User: How does this starting nanobody sit on its target, an acyl carrier protein from Bacillota?

Target: MTRDIIISLLSEVISVSENDLAGQTPLTPEYDIEPIDIAKWMMEIEKRFEITIHDEDVHTFQTVNDVVKYVDGLIAE

Nanobody: QVQLVETGGGLVQAGGSLRLSCVASGGTISSLTMGWFRQAPGKERDFVAGIRMRDGFTYYQDSVKGRFTISRDNAKNTVYLQMNSLKPEDTAVYYCKARSPGYWSSGTRFSVWGRGTLVTVSS

Here is the predicted structure of the unmutated complex.
């Protein structure tokens, strides 16, 4: 499942248990998700799914679900 | 616990350079995520640059790419921010932040801020 892989990658990037992450998890510094974490996570997603994530689209992501939907759209092509 | 002290701020003319240092004590930073943030008067604290000490991954705010360089010296337990081609809009208090990897539900997560160092860039 795309969602499970994306959450697993975030879990590794920020060293947080997958059980503490969810689709609604906000991508904010309050949750220790800072710009450097997002950048590393996007790079890992690009590698894992062999896709290109455009920088202008990254600015629109507010939650984990936004990333899942974006990636699902790309791999469905 | 880890404590951070920033140094190297000051007054500089536009186009000039400064190097900020963030010295850590009370613990090693070799496995942490380190970052520089800045806060201009009346504004929120904004990310500037970061380095993941575990793998050396660096990331920069777009407005500082090519002008600022984050680096480390593990032997001195120190992170640097080299600031070149400074502009008046770079004027701010610069803060160093250290953040552990951690677990929300069971972990010993921490983040710590330095006291800040003022950078003023005159036109």
């Amino acid at each position: 499942m795309t969602r499970d892989i994306i959450i697993s990658l975030l879990s590794e990037v920020i060293s947080v248990s997958e059980n503490d992450l969810a689709g609604q998890t906000p991508l904010t510094p309050e949750y220790d998700i800072e710009p450097i974490d997002i950048a590393k996570w996007m790079m890992e997603i690009e590698k894992r799914f062999e896709i290109t994530i455009h920088d202008e689209d990254v600015h629109t992501f507010q939650t984990v679900n936004d990333v899942v939907k974006y990636v699902d759209g790309l791999i469905a092509e | 616990q880890v404590q951070l002290v920033e140094t190297g701020g000051g007054l500089v003319q536009a186009g000039g350079s400064l190097r900020l240092s963030c010295v850590a004590s009370g613990g090693t930073i070799s496995s942490l995520t380190m970052g520089w943030f800045r806060q201009a008067p009346g504004k929120e604290r904004d990310f500037v640059a970061g380095i993941r000490m575990r793998d050396g991954f660096t990331y920069y705010q777009d407005s500082v790419k090519g002008r600022f360089t984050i680096s480390r010296d593990n032997a001195k337990n120190t992170v640097y921010l080299q600031m070149n081609s400074l502009k008046p809009e770079d004027t701010a208090v610069y803060y160093c932040k250290a953040r552990s990897p951690g677990y929300w539900s069971s972990g010993t997560r921490f983040s710590v801020w330095g006291r800040g160092t003022l950078v003023t860039v005159s036109s």

Reply: Structures and binding effects here are all computed, not measured, and numbering runs sequentially along each chain. The nanobody's Phe47, Phe57 and Tyr59 cover a helical target patch comprising Pro35, Ile36, Ala39, Lys40 and Met43. Nearby in CDR2, Arg52 hydrogen-bonds to target Val13's backbone, and Asp55 pairs with target Lys40. CDR3 sets Lys97, Arg99 and Arg109 against the target's acidic Asp32, Glu34 and Asp37, and Trp104 against its Ile14, Val16, Leu21 and Tyr31.

User: Each variant swaps nanobody residues in the reference, the best design so far. Does Arg52→Ala + Phe57→Ile + Trp104→Arg impair binding?

Reply: Yes, predicted binding is severely impaired, and no reliable pose emerges. The swaps remove a hydrogen-bonding side chain and aromatic cover in both CDR2 and CDR3, so the blame cannot be divided.

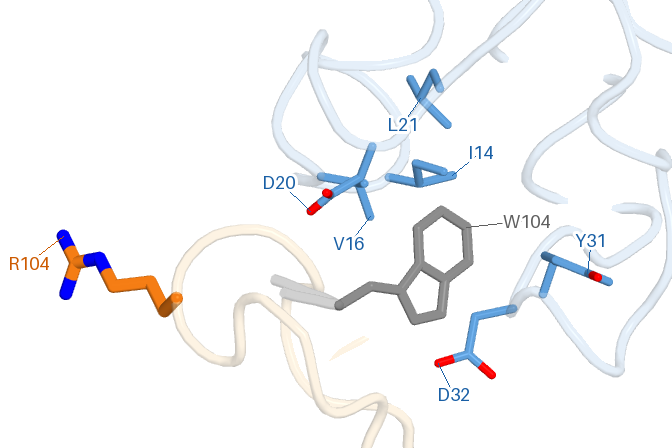
Trp104→Arg overlaid on the reference pose near target Ile14, Val16, Leu21 and Tyr31, with the old side chain gray, the new orange and target residues blue. Each close-up shows one of several predicted models, with close polar atoms joined by dashes; the text goes by what most predictions agree on, which may be fewer bonds.

User: Say whether Leu32→Tyr + Gly107→Asp + Phe110→Tyr raises binding.

Reply: It does in the prediction, and this becomes the reference. These CDR1 and CDR3 positions make no lasting target contact before or after, and some contacts elsewhere vanish, including Arg99's salt bridge to target Glu34. The contacts leave the gain unexplained.

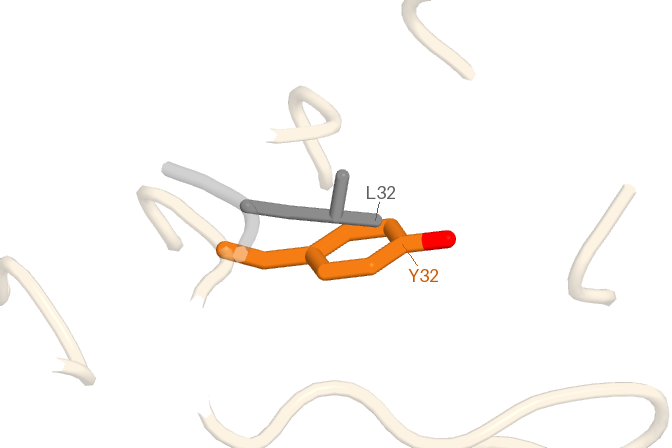
Leu32→Tyr, with no target residue close enough to draw.

User: Does binding survive Arg52→Asp + Tyr59→Val + Arg99→Lys intact?

Reply: No, predicted binding weakens sharply. Asp52 gains a salt bridge to target Lys40 but loses the Val13 hydrogen bond and its packing. Val59 no longer reaches target Pro35, while Lys99 keeps the bridge to target Asp37. The new charge pair apparently cannot offset the losses.

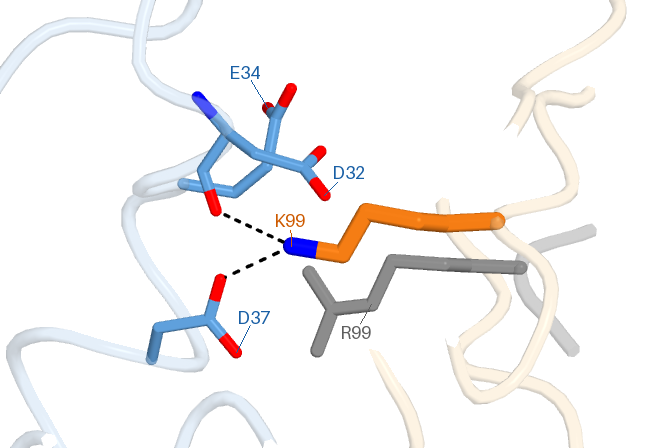
Arg99→Lys beside target Asp32, Glu34 and Asp37.

User: What verdict would you give Gly50→Ala + Phe57→His + Tyr103→Leu?

Reply: Very unfavourable; predicted binding plunges, leaving no dependable pose. In the reference, Gly50 grazes target Ile36, Phe57 covers the helical patch, and Tyr103 rests on target Ser15. Any of these swaps could be responsible.

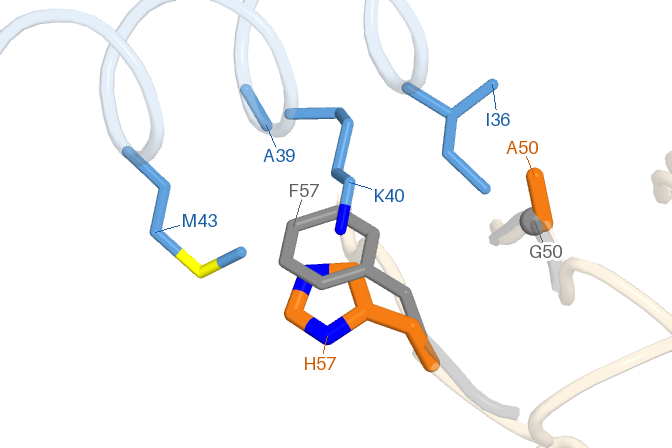
Phe57→His and Gly50→Ala overlaid on the reference pose near target Ile36, Ala39, Lys40 and Met43.

User: Does Thr58→Ile make a better or a worse binder?

Reply: A better one, as modelled, and it becomes the reference. Neither side chain steadily touches the target, but framework Phe47 gains packing on target Ile36 while Trp104 leaves target Asp20. Lying between Phe57 and Tyr59, isoleucine may act indirectly by steadying their strand.

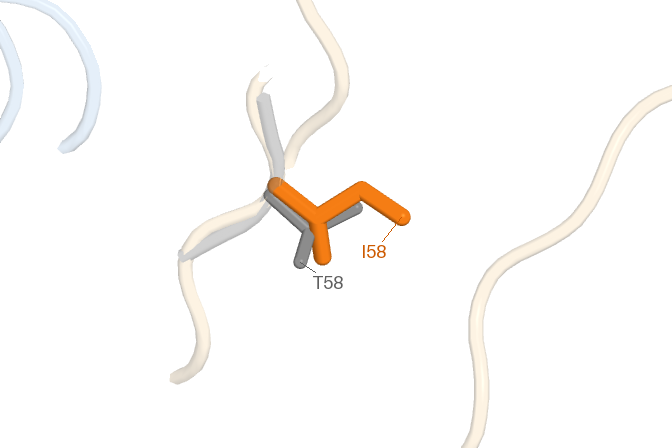
Thr58→Ile, with no target residue within drawing range.

User: Does Tyr59→Trp impair binding?

Reply: Yes, predicted binding suffers badly, with no trustworthy pose. Tyrosine lies against target Pro35, Ile36 and Ala39, where the larger indole may not fit.

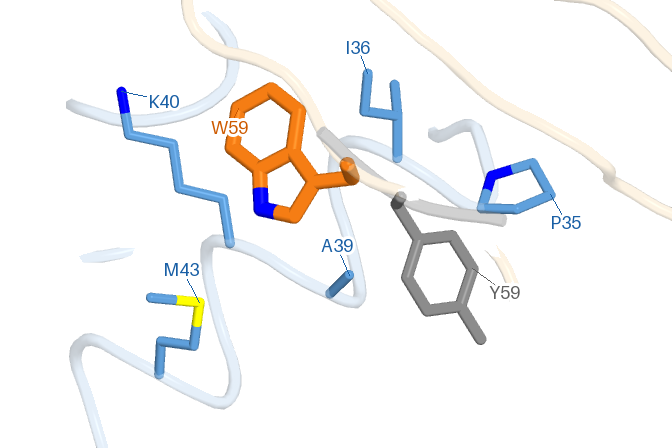
Tyr59→Trp beside target Pro35, Ile36 and Ala39.

User: Say whether Phe57→His alone raises binding.

Reply: It doesn't; computed binding falls steeply and the pose becomes uncertain. A smaller, polar ring probably suits target Ile36, Ala39 and Met43 poorly. This swap could by itself account for the earlier loss with Gly50→Ala and Tyr103→Leu.

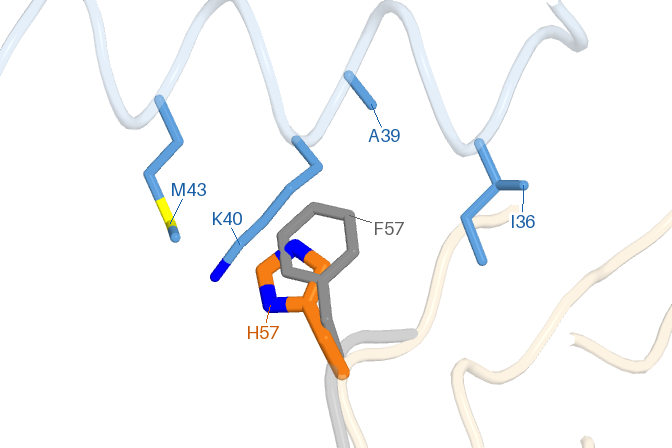
Phe57→His overlaid on the reference pose near target Ile36, Ala39, Lys40 and Met43.

User: Does binding survive Tyr59→Asp + Pro101→Arg + Tyr103→His intact?

Reply: No, it is predicted to weaken greatly. Asp59 loses target Pro35 and puts a charge against nonpolar Ile36 and Ala39, a plausible cost. Arg101, like proline, only brushes target Ser15, and His103 trades packing there for a glancing touch on Val16. Arg99 regains its bridge to target Glu34, to no avail.

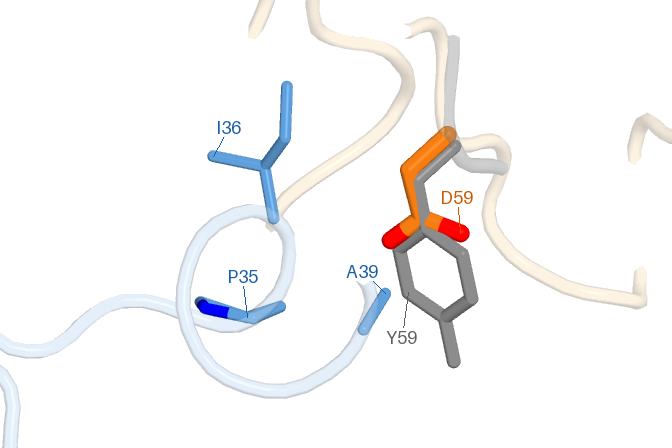
Tyr59→Asp beside target Pro35, Ile36 and Ala39.

User: What is your verdict on Ile51→Leu + Tyr59→Trp + Tyr103→His?

Reply: Strongly unfavourable; predicted binding drops, with no settled pose. Trp59 does similar damage alone, so this says little about Ile51, which skims target Ile36, or Tyr103.

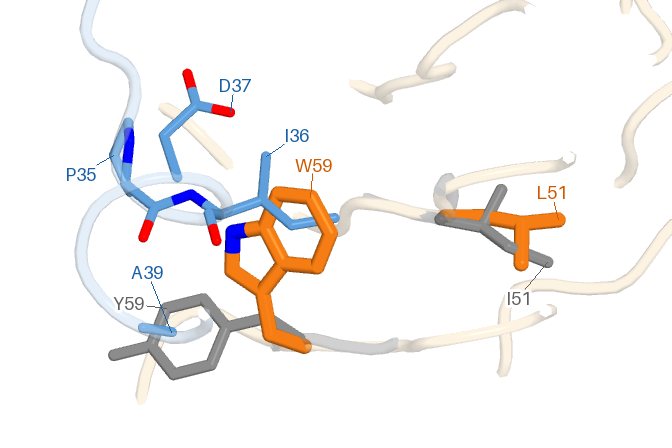
Tyr59→Trp and Ile51→Leu overlaid on the reference pose near target Pro35, Ile36 and Ala39.

User: Is the binder better or worse with Arg52→Val?

Reply: Worse, by prediction. Valine still packs on target Ile36 but loses the Val13 hydrogen bond and the Lys40 packing. Those seem to be worth more than relieving arginine's like-charge proximity to Lys40.

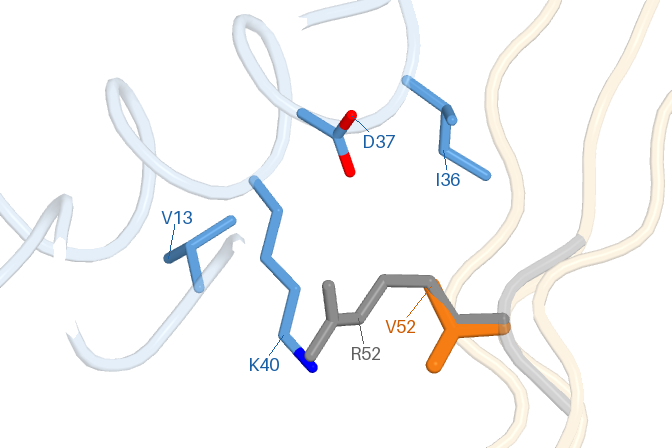
Arg52→Val beside target Val13, Ile36, Asp37 and Lys40.

User: Does Phe57→Ser impair binding?

Reply: Yes, heavily in the model, which finds no convincing pose. Small, polar serine presumably leaves the surface from target Ile36 to Met43 uncovered. Together with histidine, it suggests a need for nonpolar bulk.

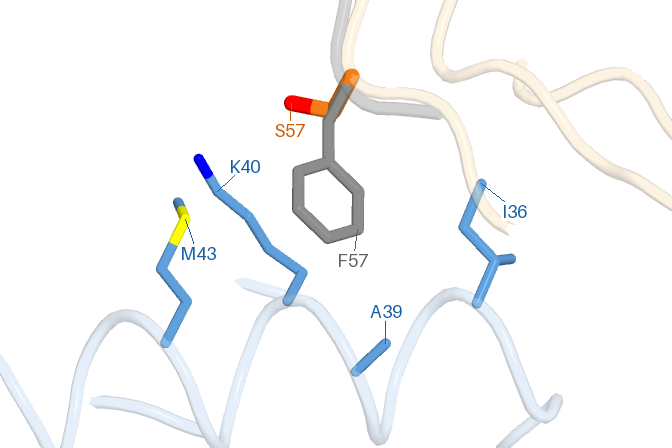
Phe57→Ser overlaid on the reference pose near target Ile36, Ala39, Lys40 and Met43.

User: Say whether Asp55→Thr + Tyr59→Lys + Gly102→Asp raises binding.

Reply: It doesn't; expected binding is far lower, and the pose is unresolved. The variant removes target Lys40's acidic partner, replaces the ring on target Pro35 with a charged chain, and enlarges a glycine bordering target Ser15. Their shares are unknown.

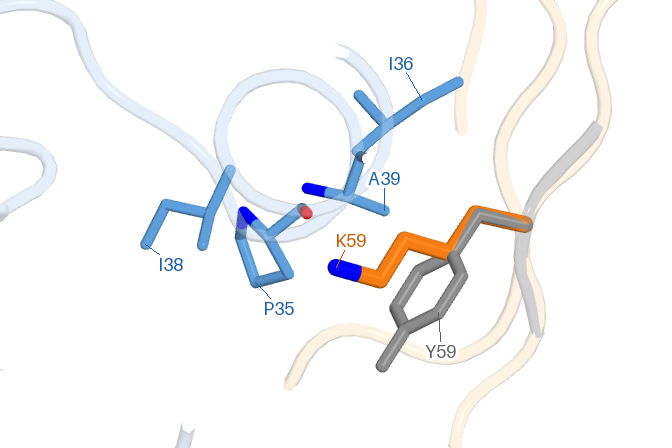
Tyr59→Lys overlaid on the reference pose near target Pro35, Ile36 and Ala39.

User: Does binding survive Lys97→Phe + Gly102→Ser + Tyr103→His intact?

Reply: No, modelled binding collapses, without a credible pose. Phenylalanine cannot replace Lys97's salt bridge to target Glu34, though the swaps beside target Ser15 may matter too.

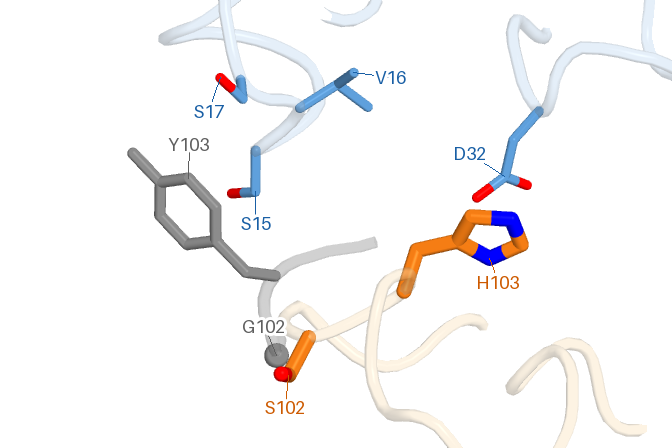
Tyr103→His and Gly102→Ser overlaid on the reference pose near target Ser15 and Val16.

User: How would you judge Ile51→Leu alone?

Reply: Neutral; predicted binding is about flat, so the reference stays. Both isomers just skim target Ile36, and Tyr103's added packing on target Val16 brings no clear benefit.

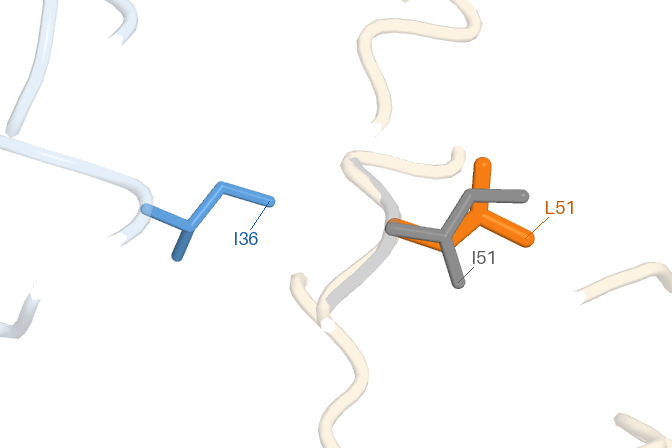
Ile51→Leu beside target Ile36.

User: Does Lys97→Arg + Arg99→Gly + Trp104→Ile give a better or a worse binder?

Reply: A much worse one in the prediction, with no firm pose. Position 97 stays positive, but glycine forfeits Arg99's bridges to target Asp32 and Asp37, and isoleucine replaces the ring on target Val16. Either loss could be costly; neither is isolated.

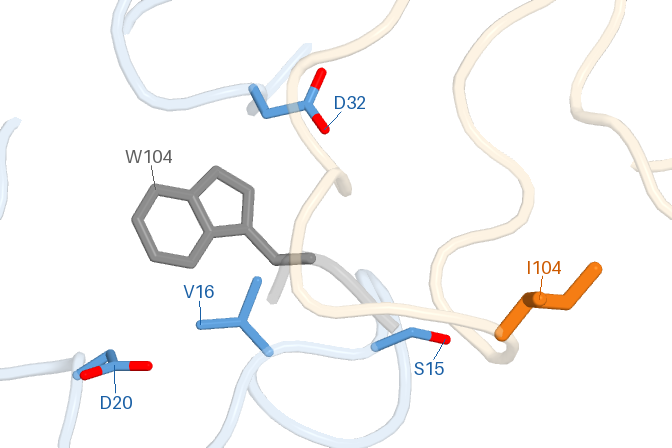
Trp104→Ile overlaid on the reference pose near target Ser15 and Val16.

User: Does Arg52→Lys impair binding?

Reply: No; predicted binding is left about intact, and the reference keeps arginine. Lysine preserves the hydrogen bond to target Val13 and the packing on Ile36 and Lys40, adding a bridge to Asp37. A long, positive hydrogen-bond donor appears sufficient.

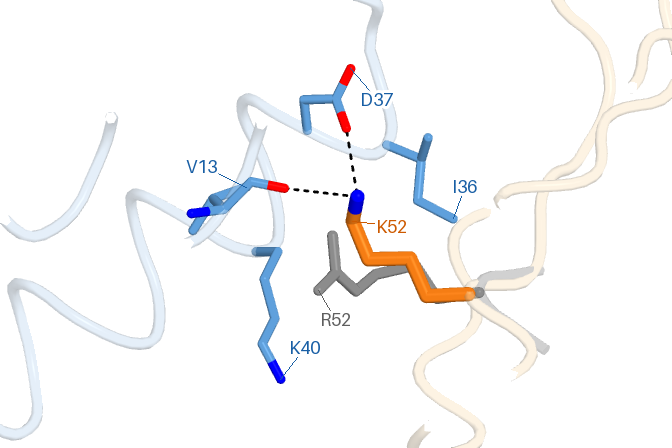
Arg52→Lys beside target Val13, Ile36, Asp37 and Lys40.

User: Say whether Asp55→Thr alone raises binding.

Reply: It doesn't; it lowers predicted binding. Neutral threonine loses the salt bridge to target Lys40 and makes no lasting contact. Arg52 now pairs with target Asp37, apparently without compensating.

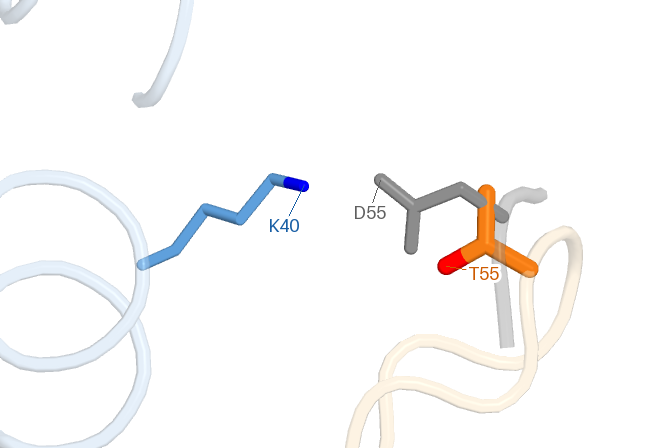
Asp55→Thr beside target Lys40.

User: Does binding survive Arg52→Val + Asp55→Thr + Phe57→Ile intact?

Reply: No, computed binding weakens drastically, and no clear pose remains. Val52 and Thr55 each hurt alone, and all the replaced residues contact target Lys40. Isoleucine's own effect cannot be separated.

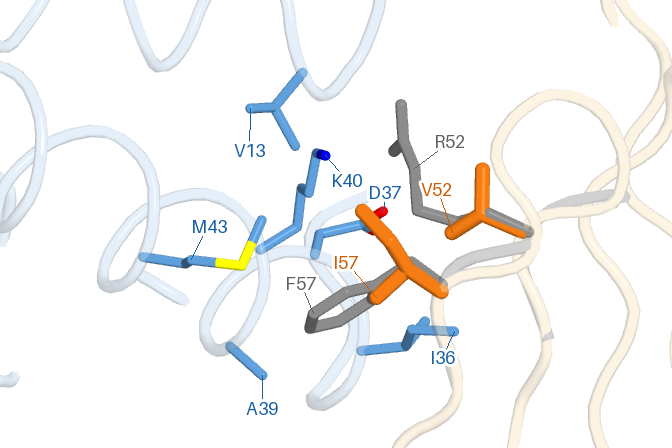
Phe57→Ile and Arg52→Val overlaid on the reference pose near target Val13, Ile36, Lys40 and Met43.

User: What verdict would you give Asp55→Gln?

Reply: Very unfavourable; predicted binding goes far down. As with threonine, the bridge to target Lys40 disappears and Arg52 pairs with target Asp37, suggesting that the negative charge matters. The contacts don't explain why glutamine fares worse.

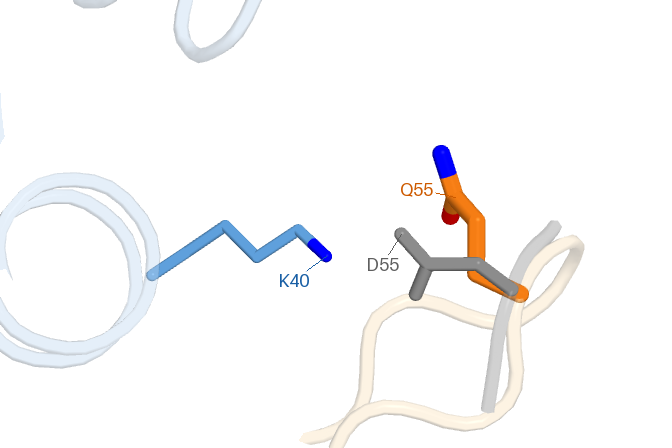
Asp55→Gln beside target Lys40.

User: Which design comes out best?

Reply: The one carrying Leu32→Tyr + Thr58→Ile + Gly107→Asp + Phe110→Tyr. It has a confidently modelled interface and is predicted to bind far better than the start, although none of these residues steadily touches the target.

Final design: QVQLVETGGGLVQAGGSLRLSCVASGGTISSYTMGWFRQAPGKERDFVAGIRMRDGFIYYQDSVKGRFTISRDNAKNTVYLQMNSLKPEDTAVYYCKARSPGYWSSDTRYSVWGRGTLVTVSS

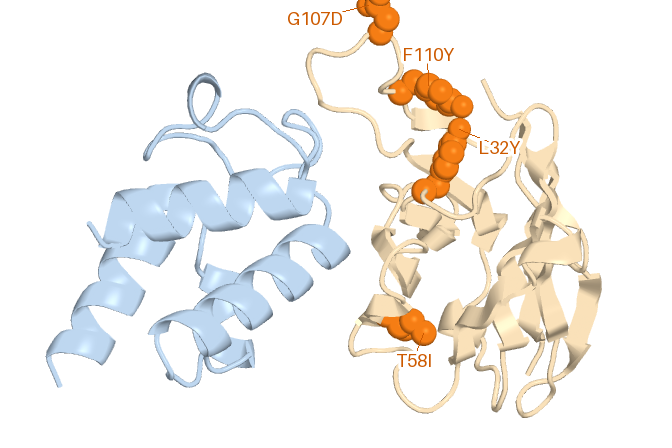
The final complex, with the target pale blue, the binder pale orange and side chains differing from the start as orange spheres.

User: What does this target want from a binder?

Reply: The predictions favor aromatic cover of its helical patch by the nanobody's Phe57 and Tyr59, supported by Phe47. They favor arginine or lysine at 52, reaching target Val13's backbone, and aspartate at 55, facing target Lys40. The best design also keeps Lys97, Arg99 and Arg109 against the target's acidic residues, with Tyr103 and Trp104 on its Ser15 and Val16, though no single swap tests these.

The predicted gains come from positions outside the direct contacts. Within them, the predictions argue against small or polar residues at 57, tryptophan at 59, a short nonpolar side chain at 52, and losing the negative charge at 55.